Interviewer: The target is a bacterial XRE family transcriptional regulator: MAKCHISNTIRVLRFNHHEMTQQQLADLVGVTRQTIVAIENGKYSPSLELAFKISRVFNLGVEDIFSYTEEQEK

The starting minibinder has 89 residues: PSYPELRRRAYRLLVELLRREGGDPRVRRVIRMVDEAGSDYDRMAAAFVAFLQFLDWRKAAHGPAPEDLERLIDEIHGLFEAMLDILAD

Predicted structure:
Amino acid sequence: MAKCHISNTIRVLRFNHHEMTQQQLADLVGVTRQTIVAIENGKYSPSLELAFKISRVFNLGVEDIFSYTEEQEK
Amino acid sequence: PSYPELRRRAYRLLVELLRREGGDPRVRRVIRMVDEAGSDYDRMAAAFVAFLQFLDWRKAAHGPAPEDLERLIDEIHGLFEAMLDILAD
Repeated sequence: MAKCHISNTIRVLRFNHHEMTQQQLADLVGVTRQTIVAIENGKYSPSLELAFKISRVFNLGVEDIFSYTEEQEK
Repeated sequence: PSYPELRRRAYRLLVELLRREGGDPRVRRVIRMVDEAGSDYDRMAAAFVAFLQFLDWRKAAHGPAPEDLERLIDEIHGLFEAMLDILAD
């Protein structure tokens, strides 16, 4: 099963951060808007460095923004 | 649209991107990855990552893309997302 197990709260955080756009966040952390969109949509897990850069924008820890979820066997 | 239709459309737009980017080997690699991925989620996701890495590299090397190229990029991006949505289930 090929699913992204990293979730995030970036969309909510951007909204609460003066309605920051995906483009604005991308510019702040040095990637394209498309990369931010892909991360928010769970299609791309950021590098550790990028995760820290994003976390610093919101003055939060990485684990406050990004979560790893273990898939449970049924 | 069906997954094969989405993949074919993405392939065609990536070829157009390759042409606009002067045959750039990073774009050529993305095309090869899409072709080789078939219906495999992990392989198609890797192709999408390679595409995003090319975009980040291009912005660093050449600055923001002009508007018409940005529209092409956004279409390709949407096709990758649609393909991965279908394959994820």

Where do they meet?

Designer: Binder helices 3 and 4 cover the target's helices and loops from Asp27 to Tyr44. Binder Phe48, Val49, Leu52 and Leu55 supply nonpolar packing, while charged side chains pair with target Asp27, Arg33 and Lys43. None of these binders has been made or tested; structures and binding effects alike are predictions.

Interviewer: The first step is D74W. Is this variant predicted to bind more strongly?

Designer: No, more weakly. Binder Asp74, on helix 4, forms a salt bridge with target Arg33 and a hydrogen bond with Gln34. Tryptophan cannot supply that charge, and the variant has no reliable predicted placement.

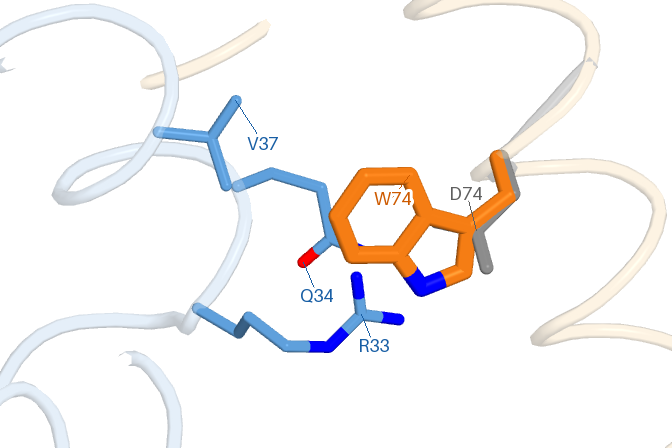
D74W overlaid on the earlier pose, with the old side chain gray, the new one orange, and target Arg33, Gln34 and Val37 blue. Each close-up shows one of several predicted models, with close polar atoms joined by dashes; the text follows the consensus of the predictions, so the two can differ.

Interviewer: How does D42W look for binding?

Designer: Unremarkable, with predicted binding about the same. Neither side chain at this helix 3 position keeps in contact with the target, so the start remains the running best.

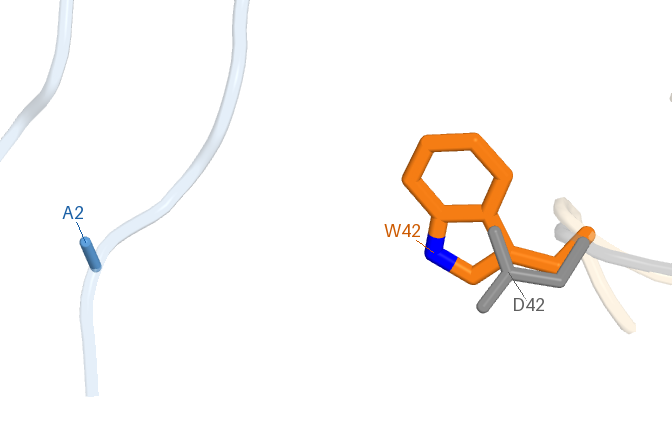
D42W with target Ala2.

Interviewer: Gain, loss or no change from D74T?

Designer: A large predicted loss. No dependable binding arrangement emerges. Threonine is uncharged and shorter than aspartate, so it probably cannot replace the links to target Arg33 and Gln34.

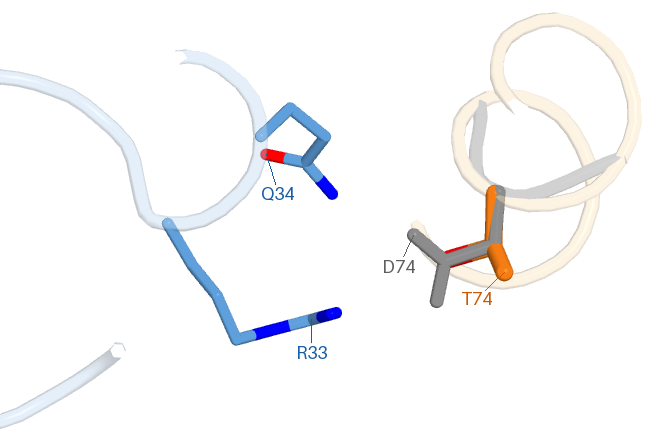
D74T overlaid on the earlier pose, with target Arg33 and Gln34.

Interviewer: Is L55H expected to strengthen binding?

Designer: No, to weaken it greatly. Binder Leu55, on helix 3, rests against target Thr32 and Gln34. A rigid, polar ring may fit there poorly, though the variant's placement is too uncertain to tell.

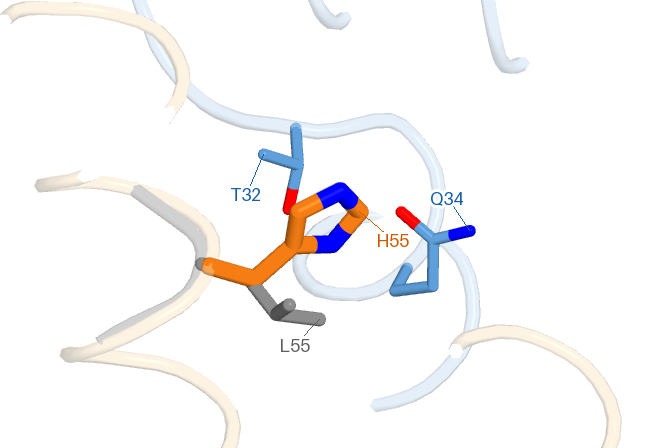
L55H overlaid on the earlier pose, with target Thr32 and Gln34.

Interviewer: How does L52Y look?

Designer: Very poor; predicted binding falls sharply. Binder Leu52, on helix 3, nestles against target Gln34 and Tyr44. Tyrosine leaves no trustworthy model of the complex, perhaps because its ring is too large for that space.

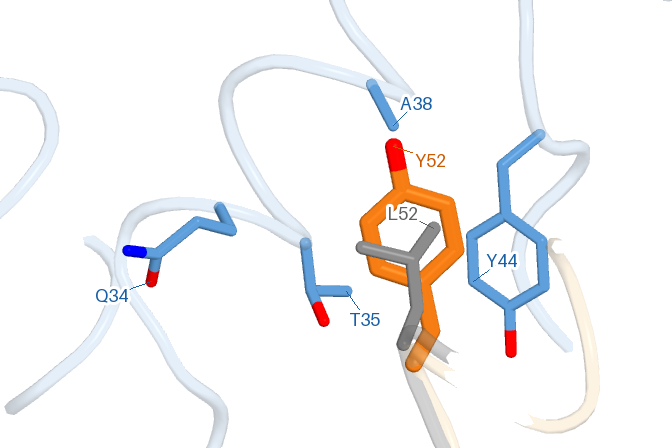
L52Y with target Gln34, Thr35, Ala38 and Tyr44.

Interviewer: Gain, loss or no change from V30I?

Designer: A large computed loss. Binder Val30, on helix 2, has no lasting target contact, yet isoleucine makes the binding arrangement uncertain. The contacts don't explain this; the extra carbon might disturb the binder's own packing.

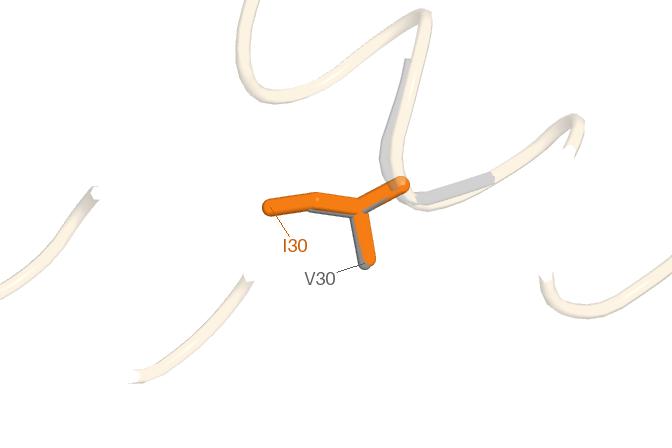
V30I overlaid on the earlier pose, with no target residue nearby.

Interviewer: Is the D89Q variant predicted to bind more strongly?

Designer: Yes, much more strongly, and it becomes the running best. Neither residue at the binder's tail holds a target contact, although binder Glu81 gains packing against target Asn41. Removing a negative charge may help, but the contacts hardly explain so large an effect.

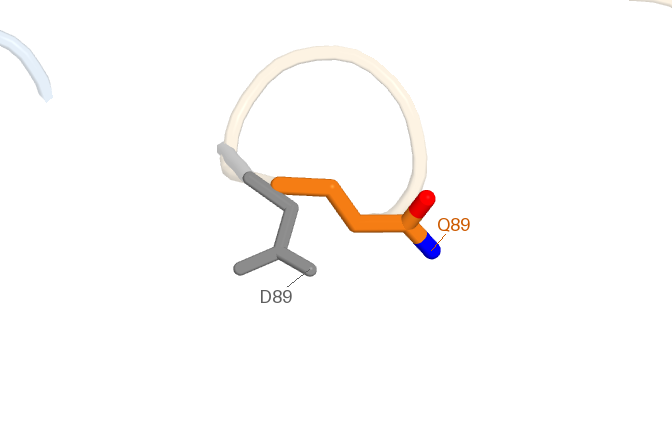
D89Q, with no target residue nearby.

Interviewer: With D89Q carried forward, how does V49A look?

Designer: Promising: predicted binding improves, and the change is kept. Alanine on helix 3 still touches target Tyr44, as valine does, while binder Glu81 loses its new packing against target Asn41. The smaller side chain may let the tyrosine ring settle more comfortably.

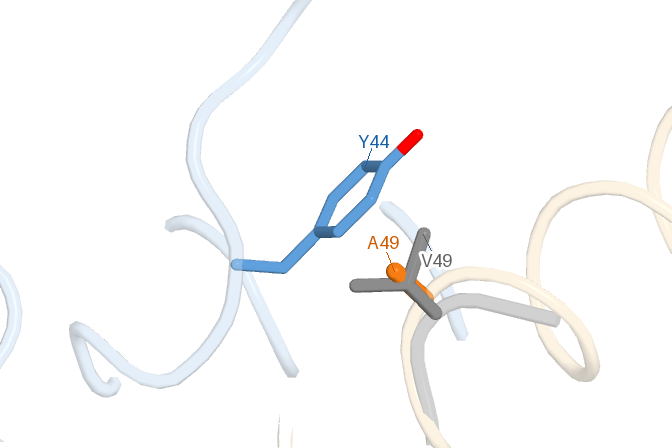
V49A with target Tyr44.

Interviewer: Gain, loss or no change from D56G?

Designer: A large predicted loss. Binder Asp56, on helix 3, lies against target Val31 and hydrogen-bonds to Thr35 and to both the backbone and side chain of Thr32. Glycine only grazes Thr32 and may also loosen the helix. Binder Glu81 regains its packing against target Asn41, evidently without compensating.

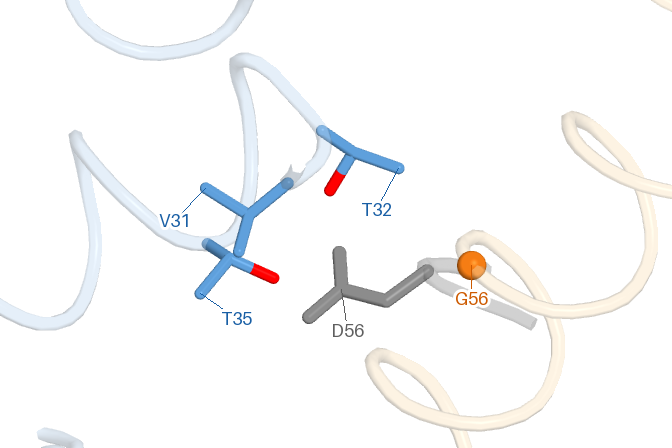
D56G with target Val31, Thr32 and Thr35.

Interviewer: Is L55N predicted to tighten binding?

Designer: No, it appears far weaker. Asparagine keeps leucine's packing against target Thr32 and hydrogen-bonds to Thr32 and Gln34, but loses the packing against Gln34. Polar groups must shed water to bind, and these new bonds may not repay that cost.

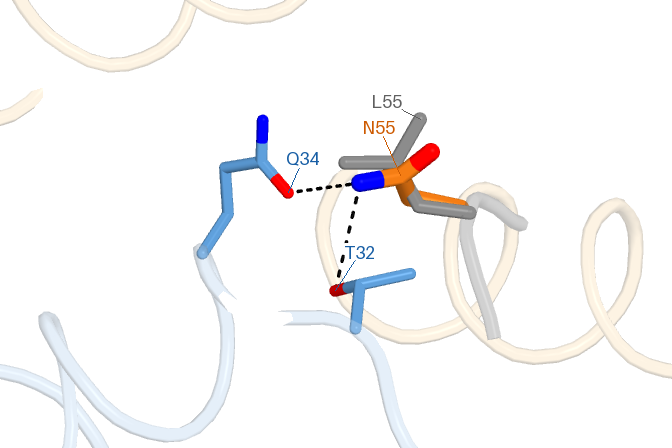
L55N with target Thr32 and Gln34.

Interviewer: How does Y41H look for binding?

Designer: Essentially unchanged in the prediction, so it isn't kept. Binder Tyr41, on helix 3, touches target Lys3, and histidine gives that up. Meanwhile, binder His77 gains a hydrogen bond to the backbone of target Gln34. These differences may be minor, or may cancel.

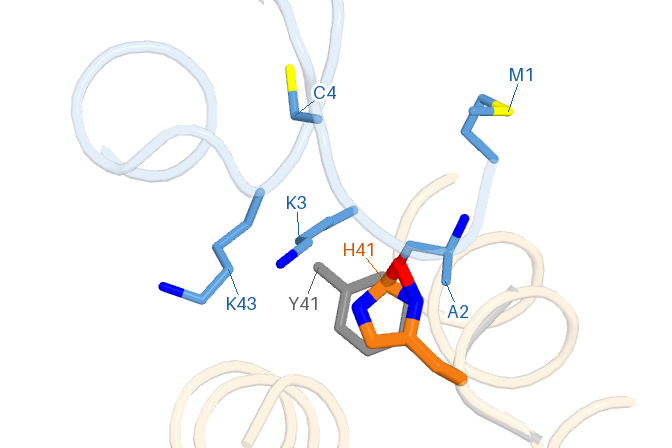
Y41H with target residues including Lys3 and Lys43.

Interviewer: Gain, loss or no change from D56I?

Designer: A predicted loss. Isoleucine preserves the contact with target Val31 but none of the hydrogen bonds to Thr32 and Thr35, and binder Glu81 again picks up packing against target Asn41. The setback is milder than with glycine, suggesting that filling the space does part of aspartate's job.

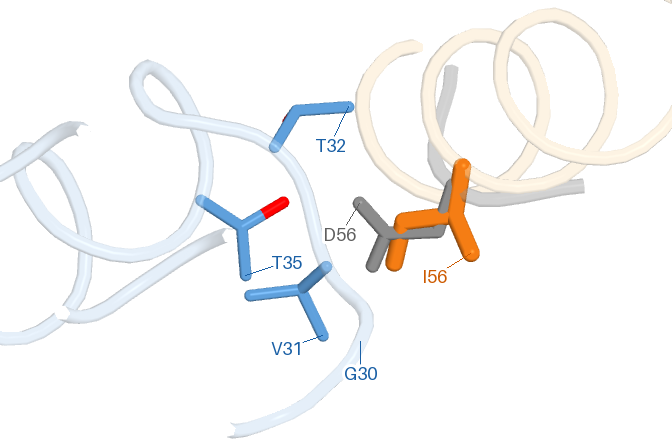
D56I with target Gly30, Val31, Thr32 and Thr35.

Interviewer: Is the L52F variant expected to bind more strongly?

Designer: No, far more weakly. Phenylalanine reaches target Thr35 and Ala38 as well as leucine's partners, Gln34 and Tyr44. However, the salt bridge that binder Glu81 makes with target Lys43 in the running best disappears. The ring may touch more residues while forcing a poorer overall fit.

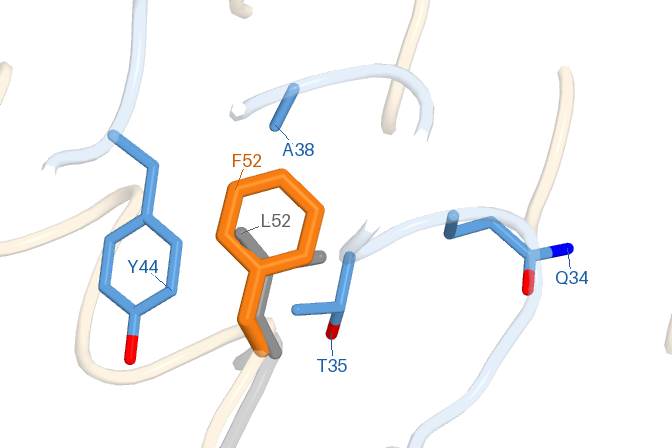
L52F with target Gln34, Thr35, Ala38 and Tyr44.

Interviewer: How does the next step, A88D, look?

Designer: Neutral, with comparable predicted binding. Binder Ala88, on helix 4, has no stable target contact. Aspartate leans on target Lys3 without forming a salt bridge, and the running best keeps alanine.

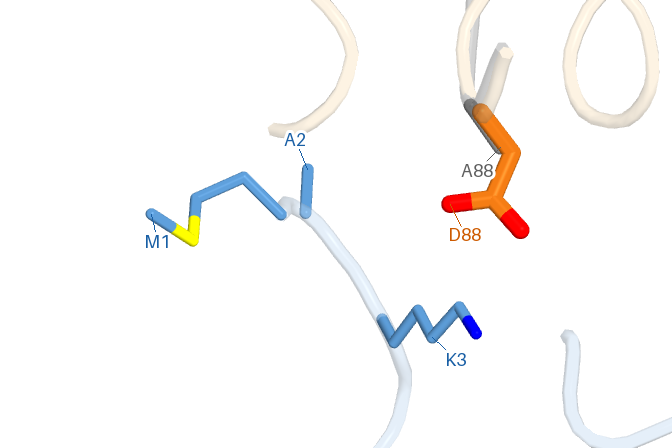
A88D with target Met1, Ala2 and Lys3.

Interviewer: Gain, loss or no change from L52D?

Designer: A large modelled loss. The binder can no longer be placed with confidence. Aspartate probably buries a charge where leucine offers a nonpolar surface to target Gln34 and Tyr44.

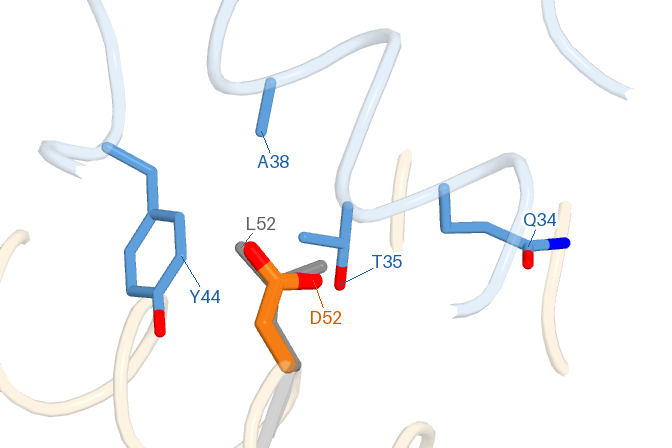
L52D overlaid on the earlier pose, with target Gln34, Thr35, Ala38 and Tyr44.

Interviewer: Is L52K predicted to strengthen binding?

Designer: No, it appears much weaker, again without a reliable placement. Both charges and both aromatic rings fare badly here, which suggests that the space by target Gln34 and Tyr44 suits leucine's shape as well as its nonpolar character.

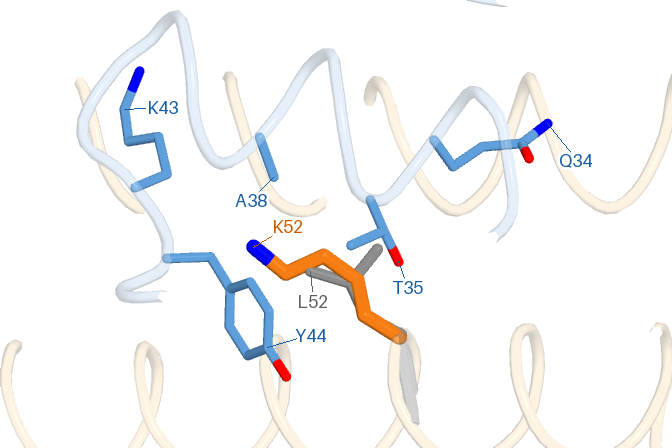
L52K overlaid on the earlier pose, with target residues including Gln34, Lys43 and Tyr44.

Interviewer: How does E81M look for binding?

Designer: Promising: predicted binding improves, making this the running best. Binder Glu81, on helix 4, has a hydrogen bond to target Asn41 and a salt bridge to Lys43. Methionine lies against both instead, and binder His77 gains a hydrogen bond to the backbone of target Gln34. Lysine has a long hydrocarbon stem, which may favor a flexible nonpolar neighbor while binder Asp85 pairs with its charge.

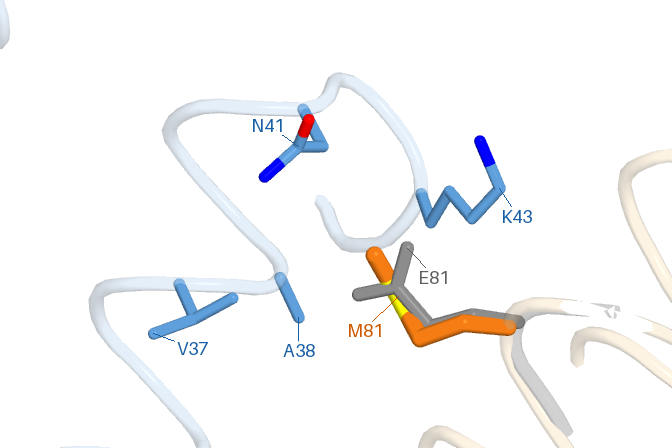
E81M with target Val37, Ala38, Asn41 and Lys43.

Interviewer: Gain, loss or no change from A61I?

Designer: No real difference is predicted. Neither alanine nor isoleucine at this helix 3 position engages the target consistently, and alanine stays.

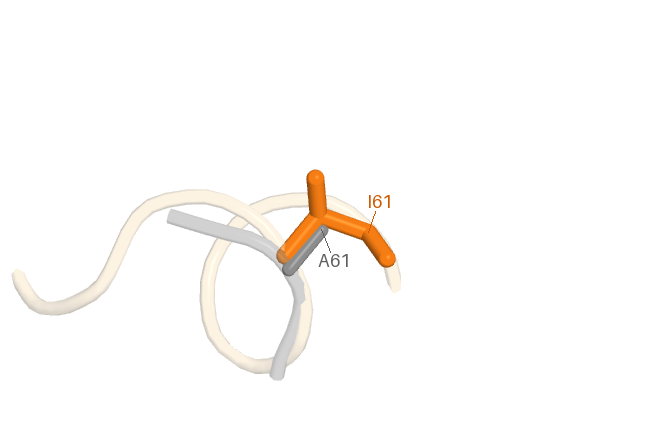
A61I, with no target residue nearby.

Interviewer: Is the D74Y variant predicted to bind more strongly?

Designer: No, more weakly. Tyrosine gives up the salt bridge to target Arg33 and the hydrogen bond to Gln34, with no lasting contact in return. As with tryptophan and threonine, losing the carboxylate is the likely cost.

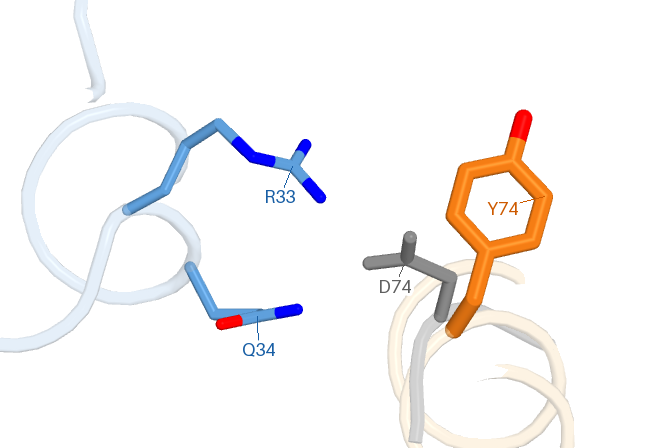
D74Y with target Arg33 and Gln34.

Interviewer: Which design is best overall?

Designer: The one carrying D89Q, V49A and E81M. It has a confidently modelled interface and is predicted to bind far better than the start: PSYPELRRRAYRLLVELLRREGGDPRVRRVIRMVDEAGSDYDRMAAAFAAFLQFLDWRKAAHGPAPEDLERLIDEIHGLFMAMLDILAQ

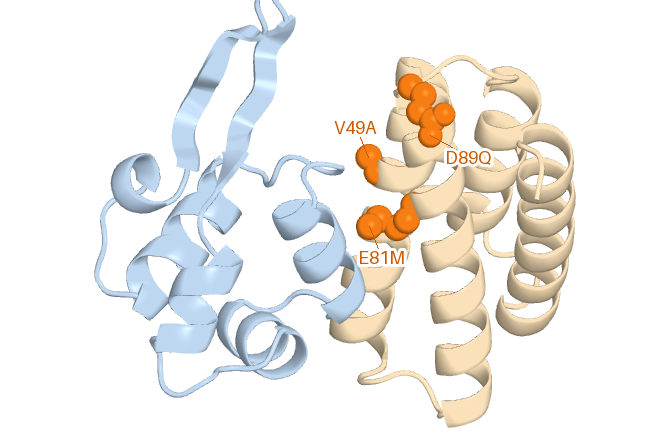
The whole final complex, with the target pale blue, the binder pale orange, and the side chains changed by V49A, E81M and D89Q as orange spheres.

Interviewer: What does this target want from a binder?

Designer: The predictions favor closely fitted nonpolar packing alongside specific polar links. On binder helix 3, that means Leu52 and Leu55 around target Gln34, a small Ala49 against target Tyr44, and Asp56 bonding to target Thr32 and Thr35. On helix 4, they favor Asp74 opposite target Arg33, and Met81 against target Asn41 and Lys43. At the binder's tail they prefer Gln89 to aspartate, for unclear reasons.

Binder Phe48, Ile73, His77 and Leu84 add packing, while Lys59, Glu70 and Asp85 pair with target Asp27, Arg33 and Lys43 respectively, though no step varies them.

The predictions argue against aromatic or charged residues at binder position 52, polar ones at 55, replacing the aspartates at 56 and 74, and isoleucine at 30, even though that position lies away from the interface.